A minibinder against a MarR family regulator

A tryptophan, flanked by an arginine and a cysteine, sits in a loop of the target, a MarR family transcriptional regulator from Actinomycetes. All structures and binding effects here are inferred by computation, and none has been measured.

Target sequence: MADGVRWLDDAERAAWTGYRQMKRALDARVASELTADSGLSEPDYDVLSLLNDSAAPRWCIKDLGTRLLWSPSRTSHHLARMASRGLIDRFPCETDARGTDISLTATGRRAIETAAPAHVESVRRHFIDQLTPTDLADLARITSKVTAHLRSLGQQ

Starting binder, 64 residues: REPLYVLVFEDEKAFERAARRIKDSPLKIKMYPRQRDGRLQLAFRFKGASEEEKREFIRYLLSR

Co-folded model of the target and the binder:
């Protein structure tokens, strides 16, 4: 090793490339089916489903972006487009003059409620139903471990 | 001006219970249920309650 790099061994490489290949292929297939079924992009769906599932009717725009792991500029730009399409409302935060709040519109709620059944079926067909209960438990454990590490870096 | 009270919740059911209790309260309260700073929050102001009424109501909000 010319530069002291700890290269991946065969098992490590298989795990890493398998994860990346699966994610790329799965995301492409599910996003394509979502668009064909509902006209929504995956980012549209992520915002709408988050708001629709939330106990809180309003989200600070920064919290929404943080939850979705979007940059502030991506968050602002995408939410502006969704607002222009009538899927969400944006308005000044009543308790913080510098804040912007987001809420789901009636149109946005109909869009996500209409899209969700087919989207869940796509996720089941291509991912969930291909895995055993043991596989799903292992996946939840593995993803939690790595996510916890990554989250700790953002706190530094 | 009335102070802004902010309750923070990790449990969605506790959040919803508290929000319902504010909504159903005989006290006049302006409520701002929200997701902010990574947490479910109920921000609210009383609109004309005694200090004892406020304390008693907050104790009720946090009870089971």
């Amino acid at each position: 090793m010319a530069d002291g790099v700890r290269w991946l061994d065969d098992a490590e490489r298989a795990a890493w490339t398998g994860y990346r290949q699966m994610k790329r292929a799965l995301d492409a297939r599910v996003a394509s089916e979502l668009t064909a079924d509902s006209g929504l992009s995956e980012p549209d769906y992520d915002v709408l489903s988050l708001l629709n599932d939330s106990a809180a009717p309003r989200w600070c725009i920064k919290d929404l972006g943080t939850r979705l792991l979007w940059s502030p500029s991506r968050t602002s730009h995408h939410l502006a487009r969704m607002a222009s399409r009538g899927l969400i409302d944006r308005f000044p935060c009543e308790t913080d003059a510098r804040g912007t709040d987001i809420s789901l519109t009636a149109t946005g709620r109909r869009a996500i409620e209409t899209a969700a059944p087919a989207h869940v079926e796509s996720v089941r067909r291509h991912f969930i139903d291909q895995l055993t209960p043991t596989d799903l438990a292992d996946l939840a454990r593995i993803t939690s471990k790595v996510t916890a590490h990554l989250r700790s870096l953002g706190q530094q | 001006r009335e102070p802004l009270y902010v309750l923070v919740f990790e449990d969605e059911k506790a959040f919803e219970r508290a929000a319902r209790r504010i909504k159903d309260s005989p006290l006049k309260i302006k409520m701002y249920p929200r997701q902010r700073d990574g947490r479910l929050q109920l921000a609210f102001r009383f609109k004309g309650a005694s200090e004892e009424e406020k304390r008693e109501f907050i104790r009720y909000l946090l009870s089971r």

The starting binder is the initial working design. It cannot be placed reliably on the target, so its residues have no contacts to assign. Substitutions always refer to the binder.

Round 1 is F15G, in the first helix. If we introduce it, what we expect to see is looser binding. The variant has no reliable placement either. Glycine may destabilize the helix, but no contacts explain the result.

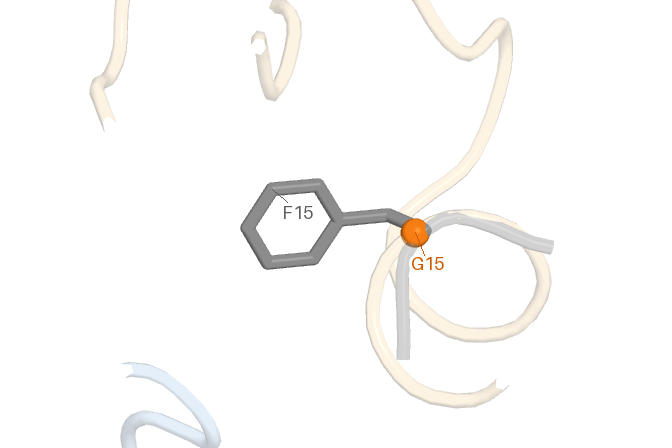
F15G in overlay, with no target residue near enough to draw; close-ups show old side chains in gray, new ones in orange and target residues in blue. Only one of the repeated predictions is pictured each time, with dashes for its possible hydrogen bonds; only those that persist from model to model count as bonds in the text.

Round 2 is R36Y, trading a positive charge for an aromatic ring in the second strand. It appears to impair predicted binding. The placement stays uncertain, and so does the cause.

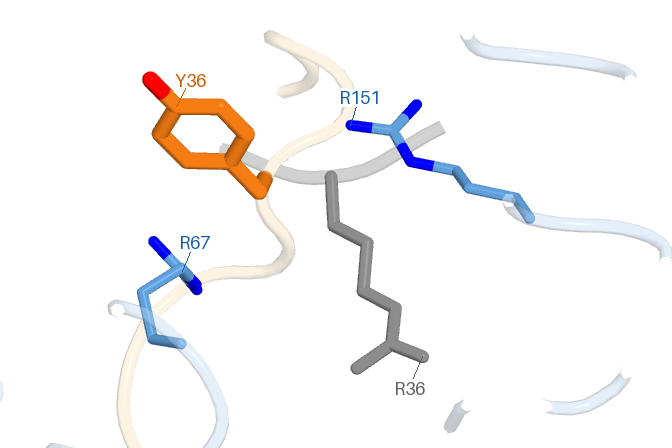
R36Y in overlay, with target R67 and R151.

Round 3 combines Y32K, P33A and R36H along the second strand. Honestly, the modelled mutant looks like a step backward. No dependable interface emerges, and the three effects cannot be separated.

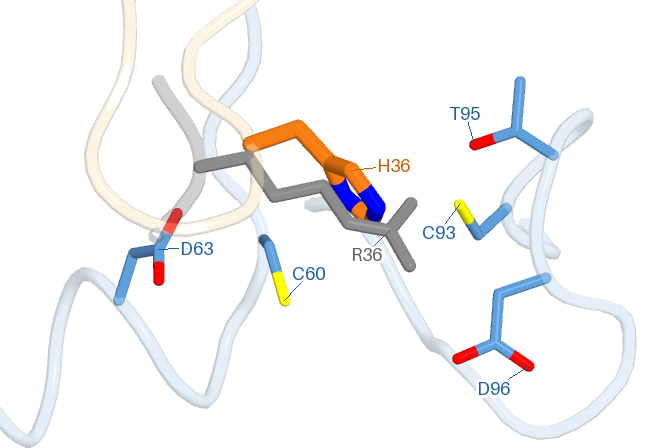
R36H with target C60, D63, C93, T95 and D96.

Round 4 joins F15L and E16G in the first helix with G38F in a loop. As for this trio, it is predicted to bind more loosely, again without trustworthy contacts to say why.

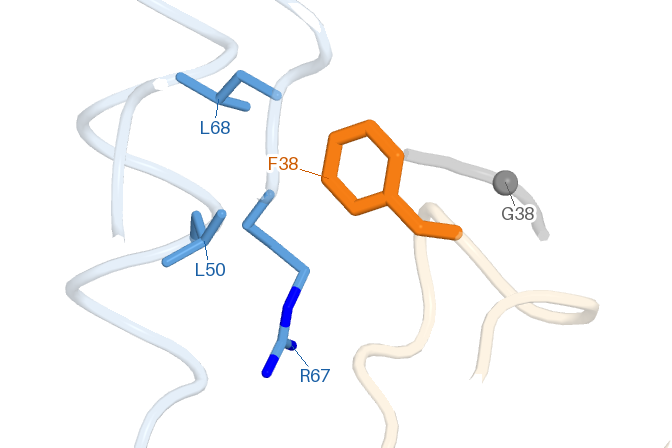
G38F in overlay, with target L50, R67 and L68.

Round 5 is F15R, putting a charge in place of the helix's hydrophobic ring. What it produces is weaker computed binding, with the binder's position still unresolved.

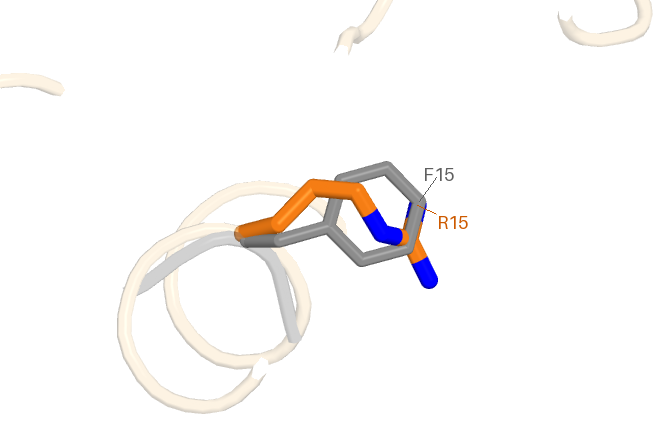
F15R in overlay, with no target residue nearby.

Round 6 is F15I, which keeps the position hydrophobic. The variant's affinity is estimated to be lower than the working design's, and its placement is unsettled. Glycine, arginine and isoleucine all fall short, suggesting that the ring itself is useful.

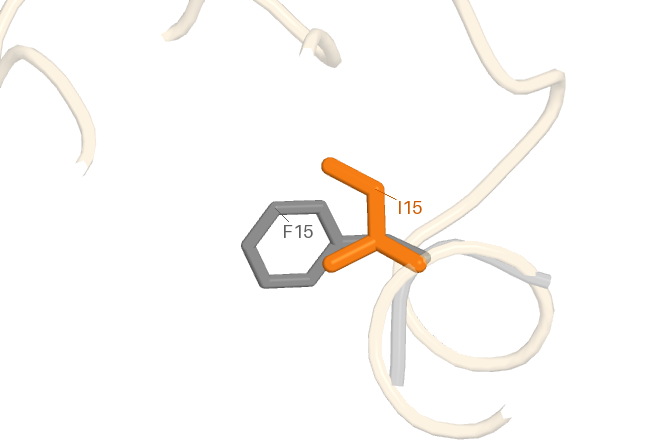
F15I in overlay, with no target residue nearby.

Round 7 makes L4V and G38Y in loops, plus Y32E and R36I in the second strand. If we introduce all four, we expect looser binding. The model is too uncertain to supply a reason.

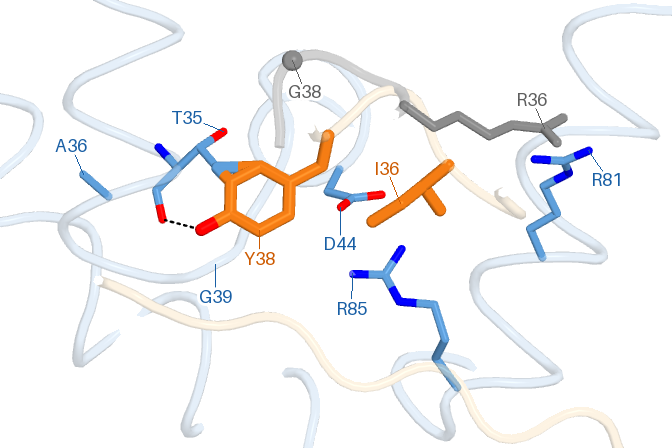
R36I and G38Y in overlay, with target residues including D44, R81 and R85.

Round 8 combines L4G, E16N, Y32W and R36Y. The set appears to impair modelled binding and yields no firm placement. R36Y also loses ground alone, though the others may contribute.

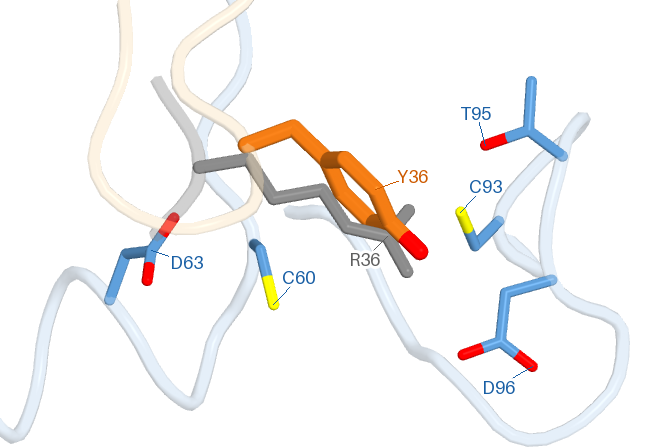
R36Y with target C60, D63, C93, T95 and D96.

Round 9 is D37T, removing a negative charge from the loop after the second strand. In the prediction, it looks like a step backward, with no credible contacts to interpret. The starting sequence remains the working design.

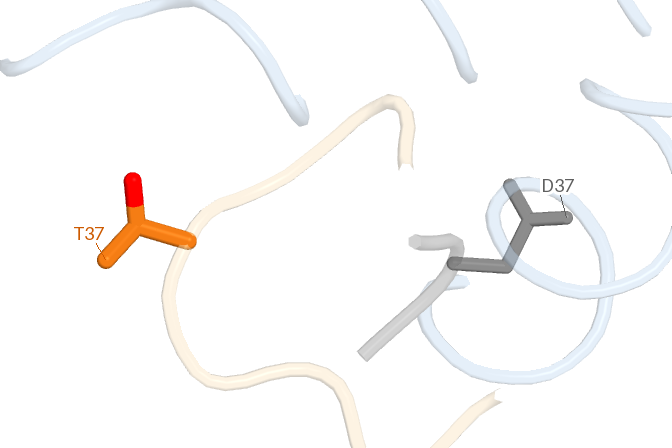
D37T in overlay, with no target residue nearby.

Round 10 is Q35F, replacing a polar amide in the second strand with an aromatic ring. Re: this substitution, the binder is predicted to hold the target far more tightly. A defined complex appears, in which F35 rests against target W59 and D63 while its backbone hydrogen-bonds to the backbone of target R58 and C60. The ring probably supplies a hydrophobic anchor that aligns the strand with this loop. Q35F enters the working design.

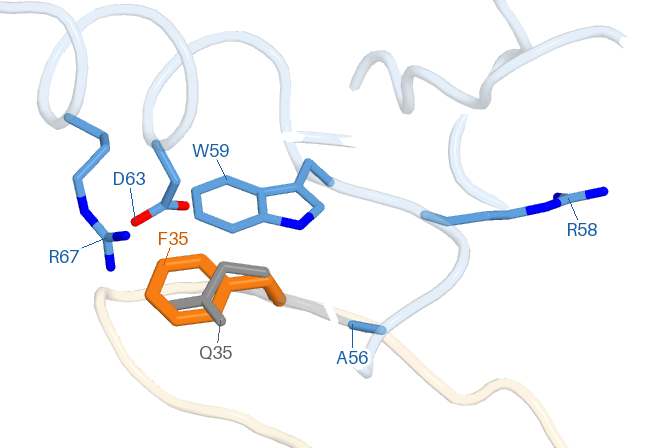
Q35F with target A56, R58, W59, D63 and R67.

Round 11 combines L4W, R34H and G38A. Beforehand, binder L4 lies against target T95, second-strand R34 hydrogen-bonds to that same threonine, and the G38 backbone bonds to target D63. What the set produces is much weaker predicted binding. The defined placement is lost, and any of the three could be responsible.

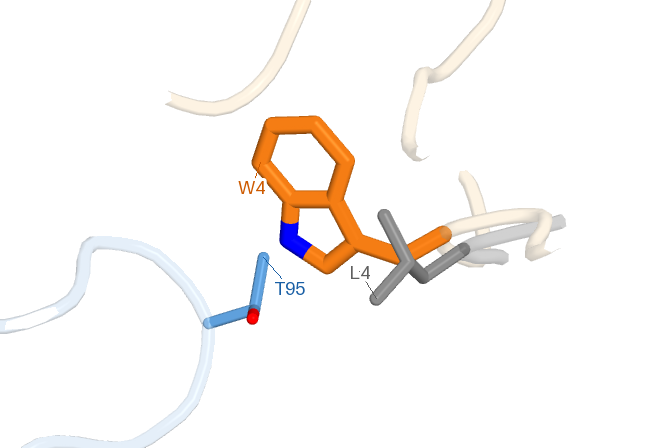
L4W in overlay, with target T95.

Round 12 is L4W alone, enlarging the loop residue that touches target T95. Its affinity is estimated to be far lower than the working design's. This substitution suffices to unsettle the complex, perhaps because the bulky indole is hard to accommodate in this particular sequence.

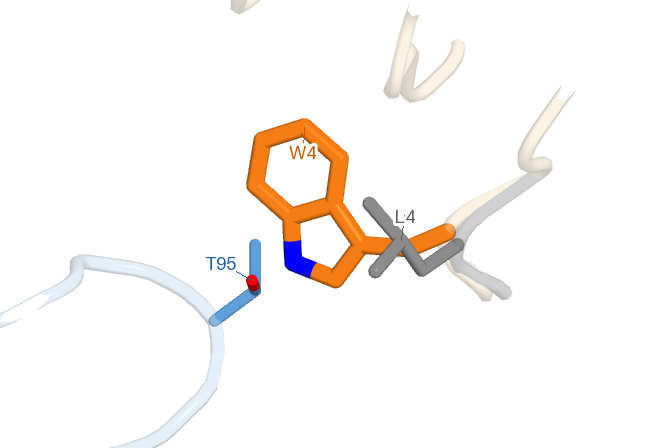
L4W alone in overlay, with target T95.

Round 13 combines L4W, K30R, G38A and F57M. Binder L4 touches target T95, second-strand K30 only grazes target E94, the G38 backbone bonds to target D63, and F57, in the second helix, has no lasting target contact. If we introduce these, what we expect to see is tighter binding, and all four are carried forward.

Binder W4 now lies against target E94 and T95, R30 forms a salt bridge with E94, and A38 keeps the backbone bond. Binder Y32 also gains packing against target R58 and C93 and a hydrogen bond to D101. Arginine's longer reach may secure the acidic loop in a way that accommodates the tryptophan. However, K30R and F57M arrive together, so neither can take the credit alone.

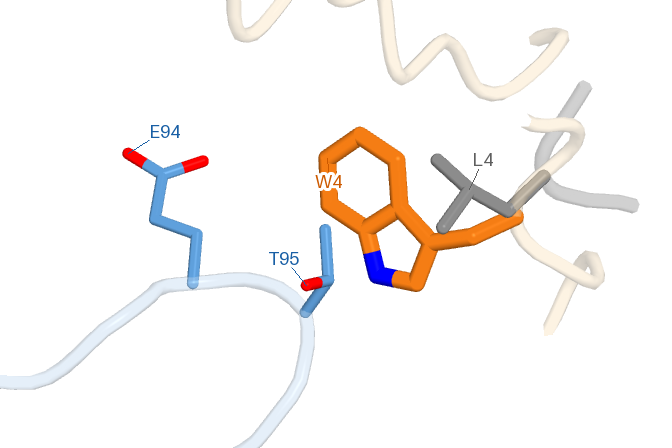
L4W with target E94 and T95.

Round 14 makes F9E, R34H and F44V, in the first, second and third strands respectively. Binder R34 lies against target R58 and T95 and hydrogen-bonds to the latter, while neither phenylalanine consistently touches the target. The combination appears to impair predicted binding severely. No reliable complex remains, possibly because a charge at position 9 disturbs the binder's own hydrophobic packing, though this round does not isolate it.

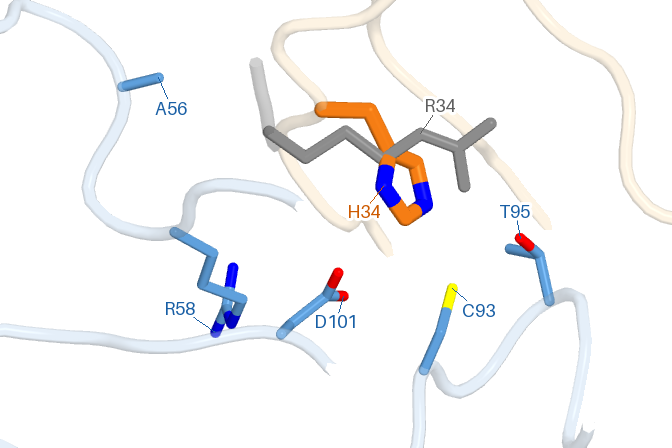
R34H in overlay, with target A56, R58, C93, T95 and D101.

Round 15 combines R34H and F44V with K23E in the first helix. Of the old residues, only R34 has steady target partners, R58 and T95. Honestly, the modelled mutant looks like an improvement, and it becomes the working design. H34 stays against target R58 and hydrogen-bonds to D101 instead of T95, while binder W4 gains a hydrogen bond to the backbone of target E94. The compact imidazole may suit a spot beside an arginine and an aspartate, donating a bond with less charge repulsion. K23E and F44V make no persistent target contact but could help indirectly.

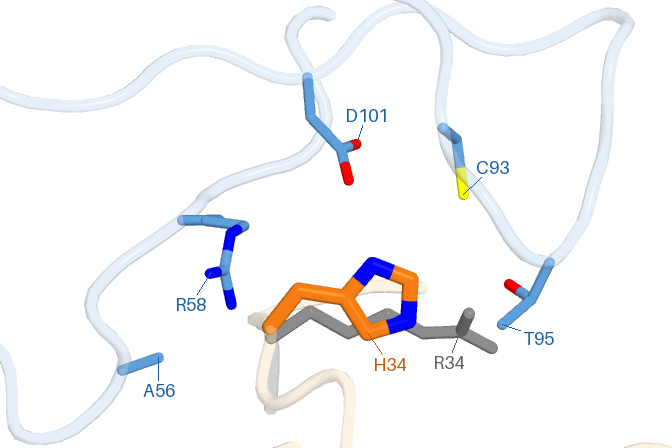
R34H with target A56, R58, C93, T95 and D101.

Round 16 makes K28E, P33A, F35Y and L40F. Binder K28, in a loop, has no steady partner. P33 touches target P57 and bonds through its backbone to R58, F35 rests on target W59 and D63 with backbone bonds to R58 and C60, and third-strand L40 touches target A56. As for this set, it is predicted to bind far more loosely. The placement dissolves, plausibly because three contacts with one target loop change shape at once.

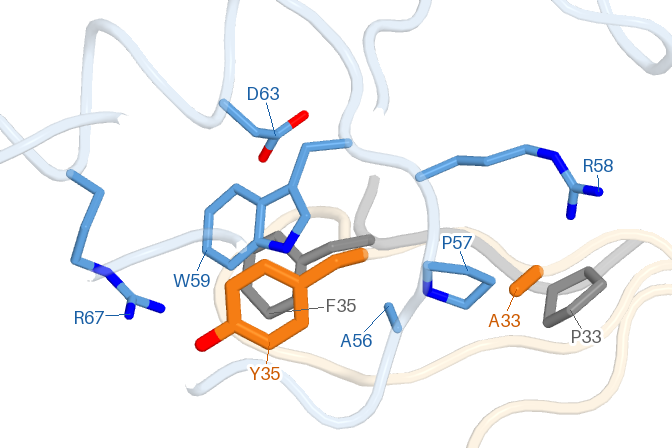
F35Y and P33A in overlay, with target residues including P57, R58, W59 and D63.

Round 17 is F9E alone, at a first-strand position without regular target contact. What it produces is far weaker computed binding and no dependable complex. This supports F9E as a sufficient cause of the loss in round 14. The phenylalanine probably helps hold the binder's fold together.

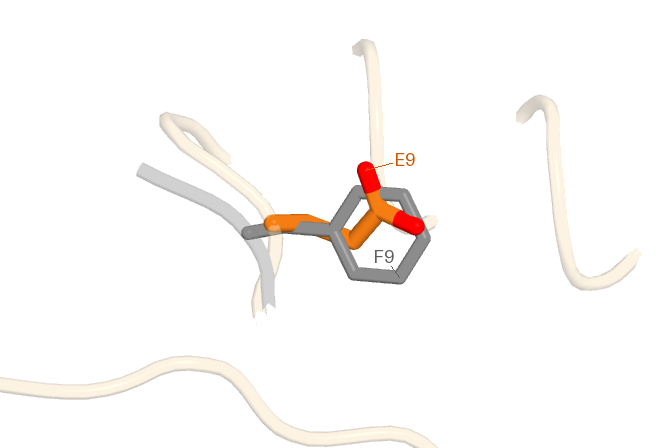
F9E in overlay, with no target residue nearby.

Round 18 combines F15S, P33I and L40M. Binder F15 covers target A55 and A56, P33 meets target P57 and R58, and L40 touches A56. The variant's affinity is estimated to be far below the working design's, and it can no longer be placed with confidence. Losing a close fit around these small nonpolar alanines and the proline is a likely reason, though no single substitution is isolated.

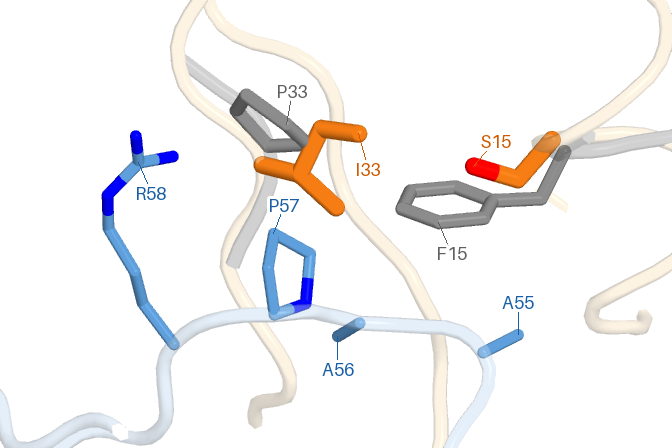
P33I and F15S in overlay, with target A55, A56, P57 and R58.

The best design overall comes from round 15 and carries L4W, K23E, K30R, R34H, Q35F, G38A, F44V and F57M. It is predicted to bind far better than the start, through a confidently modelled interface.

Final sequence: REPWYVLVFEDEKAFERAARRIEDSPLKIRMYPHFRDARLQLAVRFKGASEEEKREMIRYLLSR

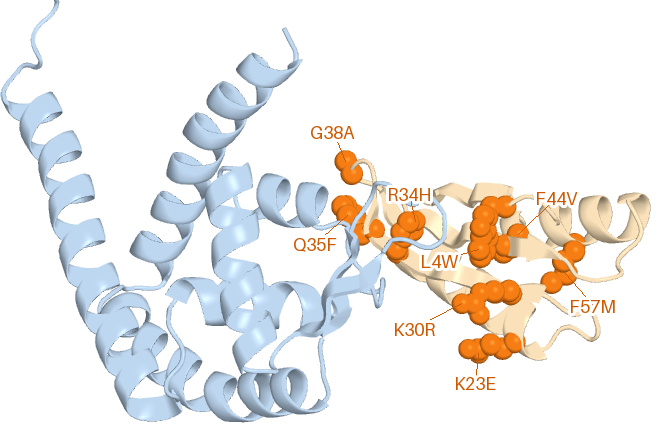
The final complex, with the target in pale blue, the binder in pale orange and side chains that differ from the start as orange spheres.

The predictions favor a binder whose second strand runs along the target loop from A55 to C60. The clearest preference is phenylalanine at binder position 35, with its ring on target W59 and its backbone paired with R58 and C60. Nonpolar binder residues F15, P33 and L40 cover the target's A55 to P57 stretch, and the backbone at binder positions 37 and 38 bonds to target D63.

Toward the target's other acidic residues, the models favor positive charges and hydrogen-bond donors. Binder R30 pairs with E94, R36 with D96, and Y32 and H34 with D101, although these gains are never isolated. Tryptophan at binder position 4 fits against target E94 and T95 in designs that also carry R30, A38 and M57.

The predictions argue against adding that tryptophan alone, giving up the ring at position 15, or reshaping positions 33, 35 and 40 together. They also disfavor an acid in place of binder F9, which seems to matter even without a steady contact with the target.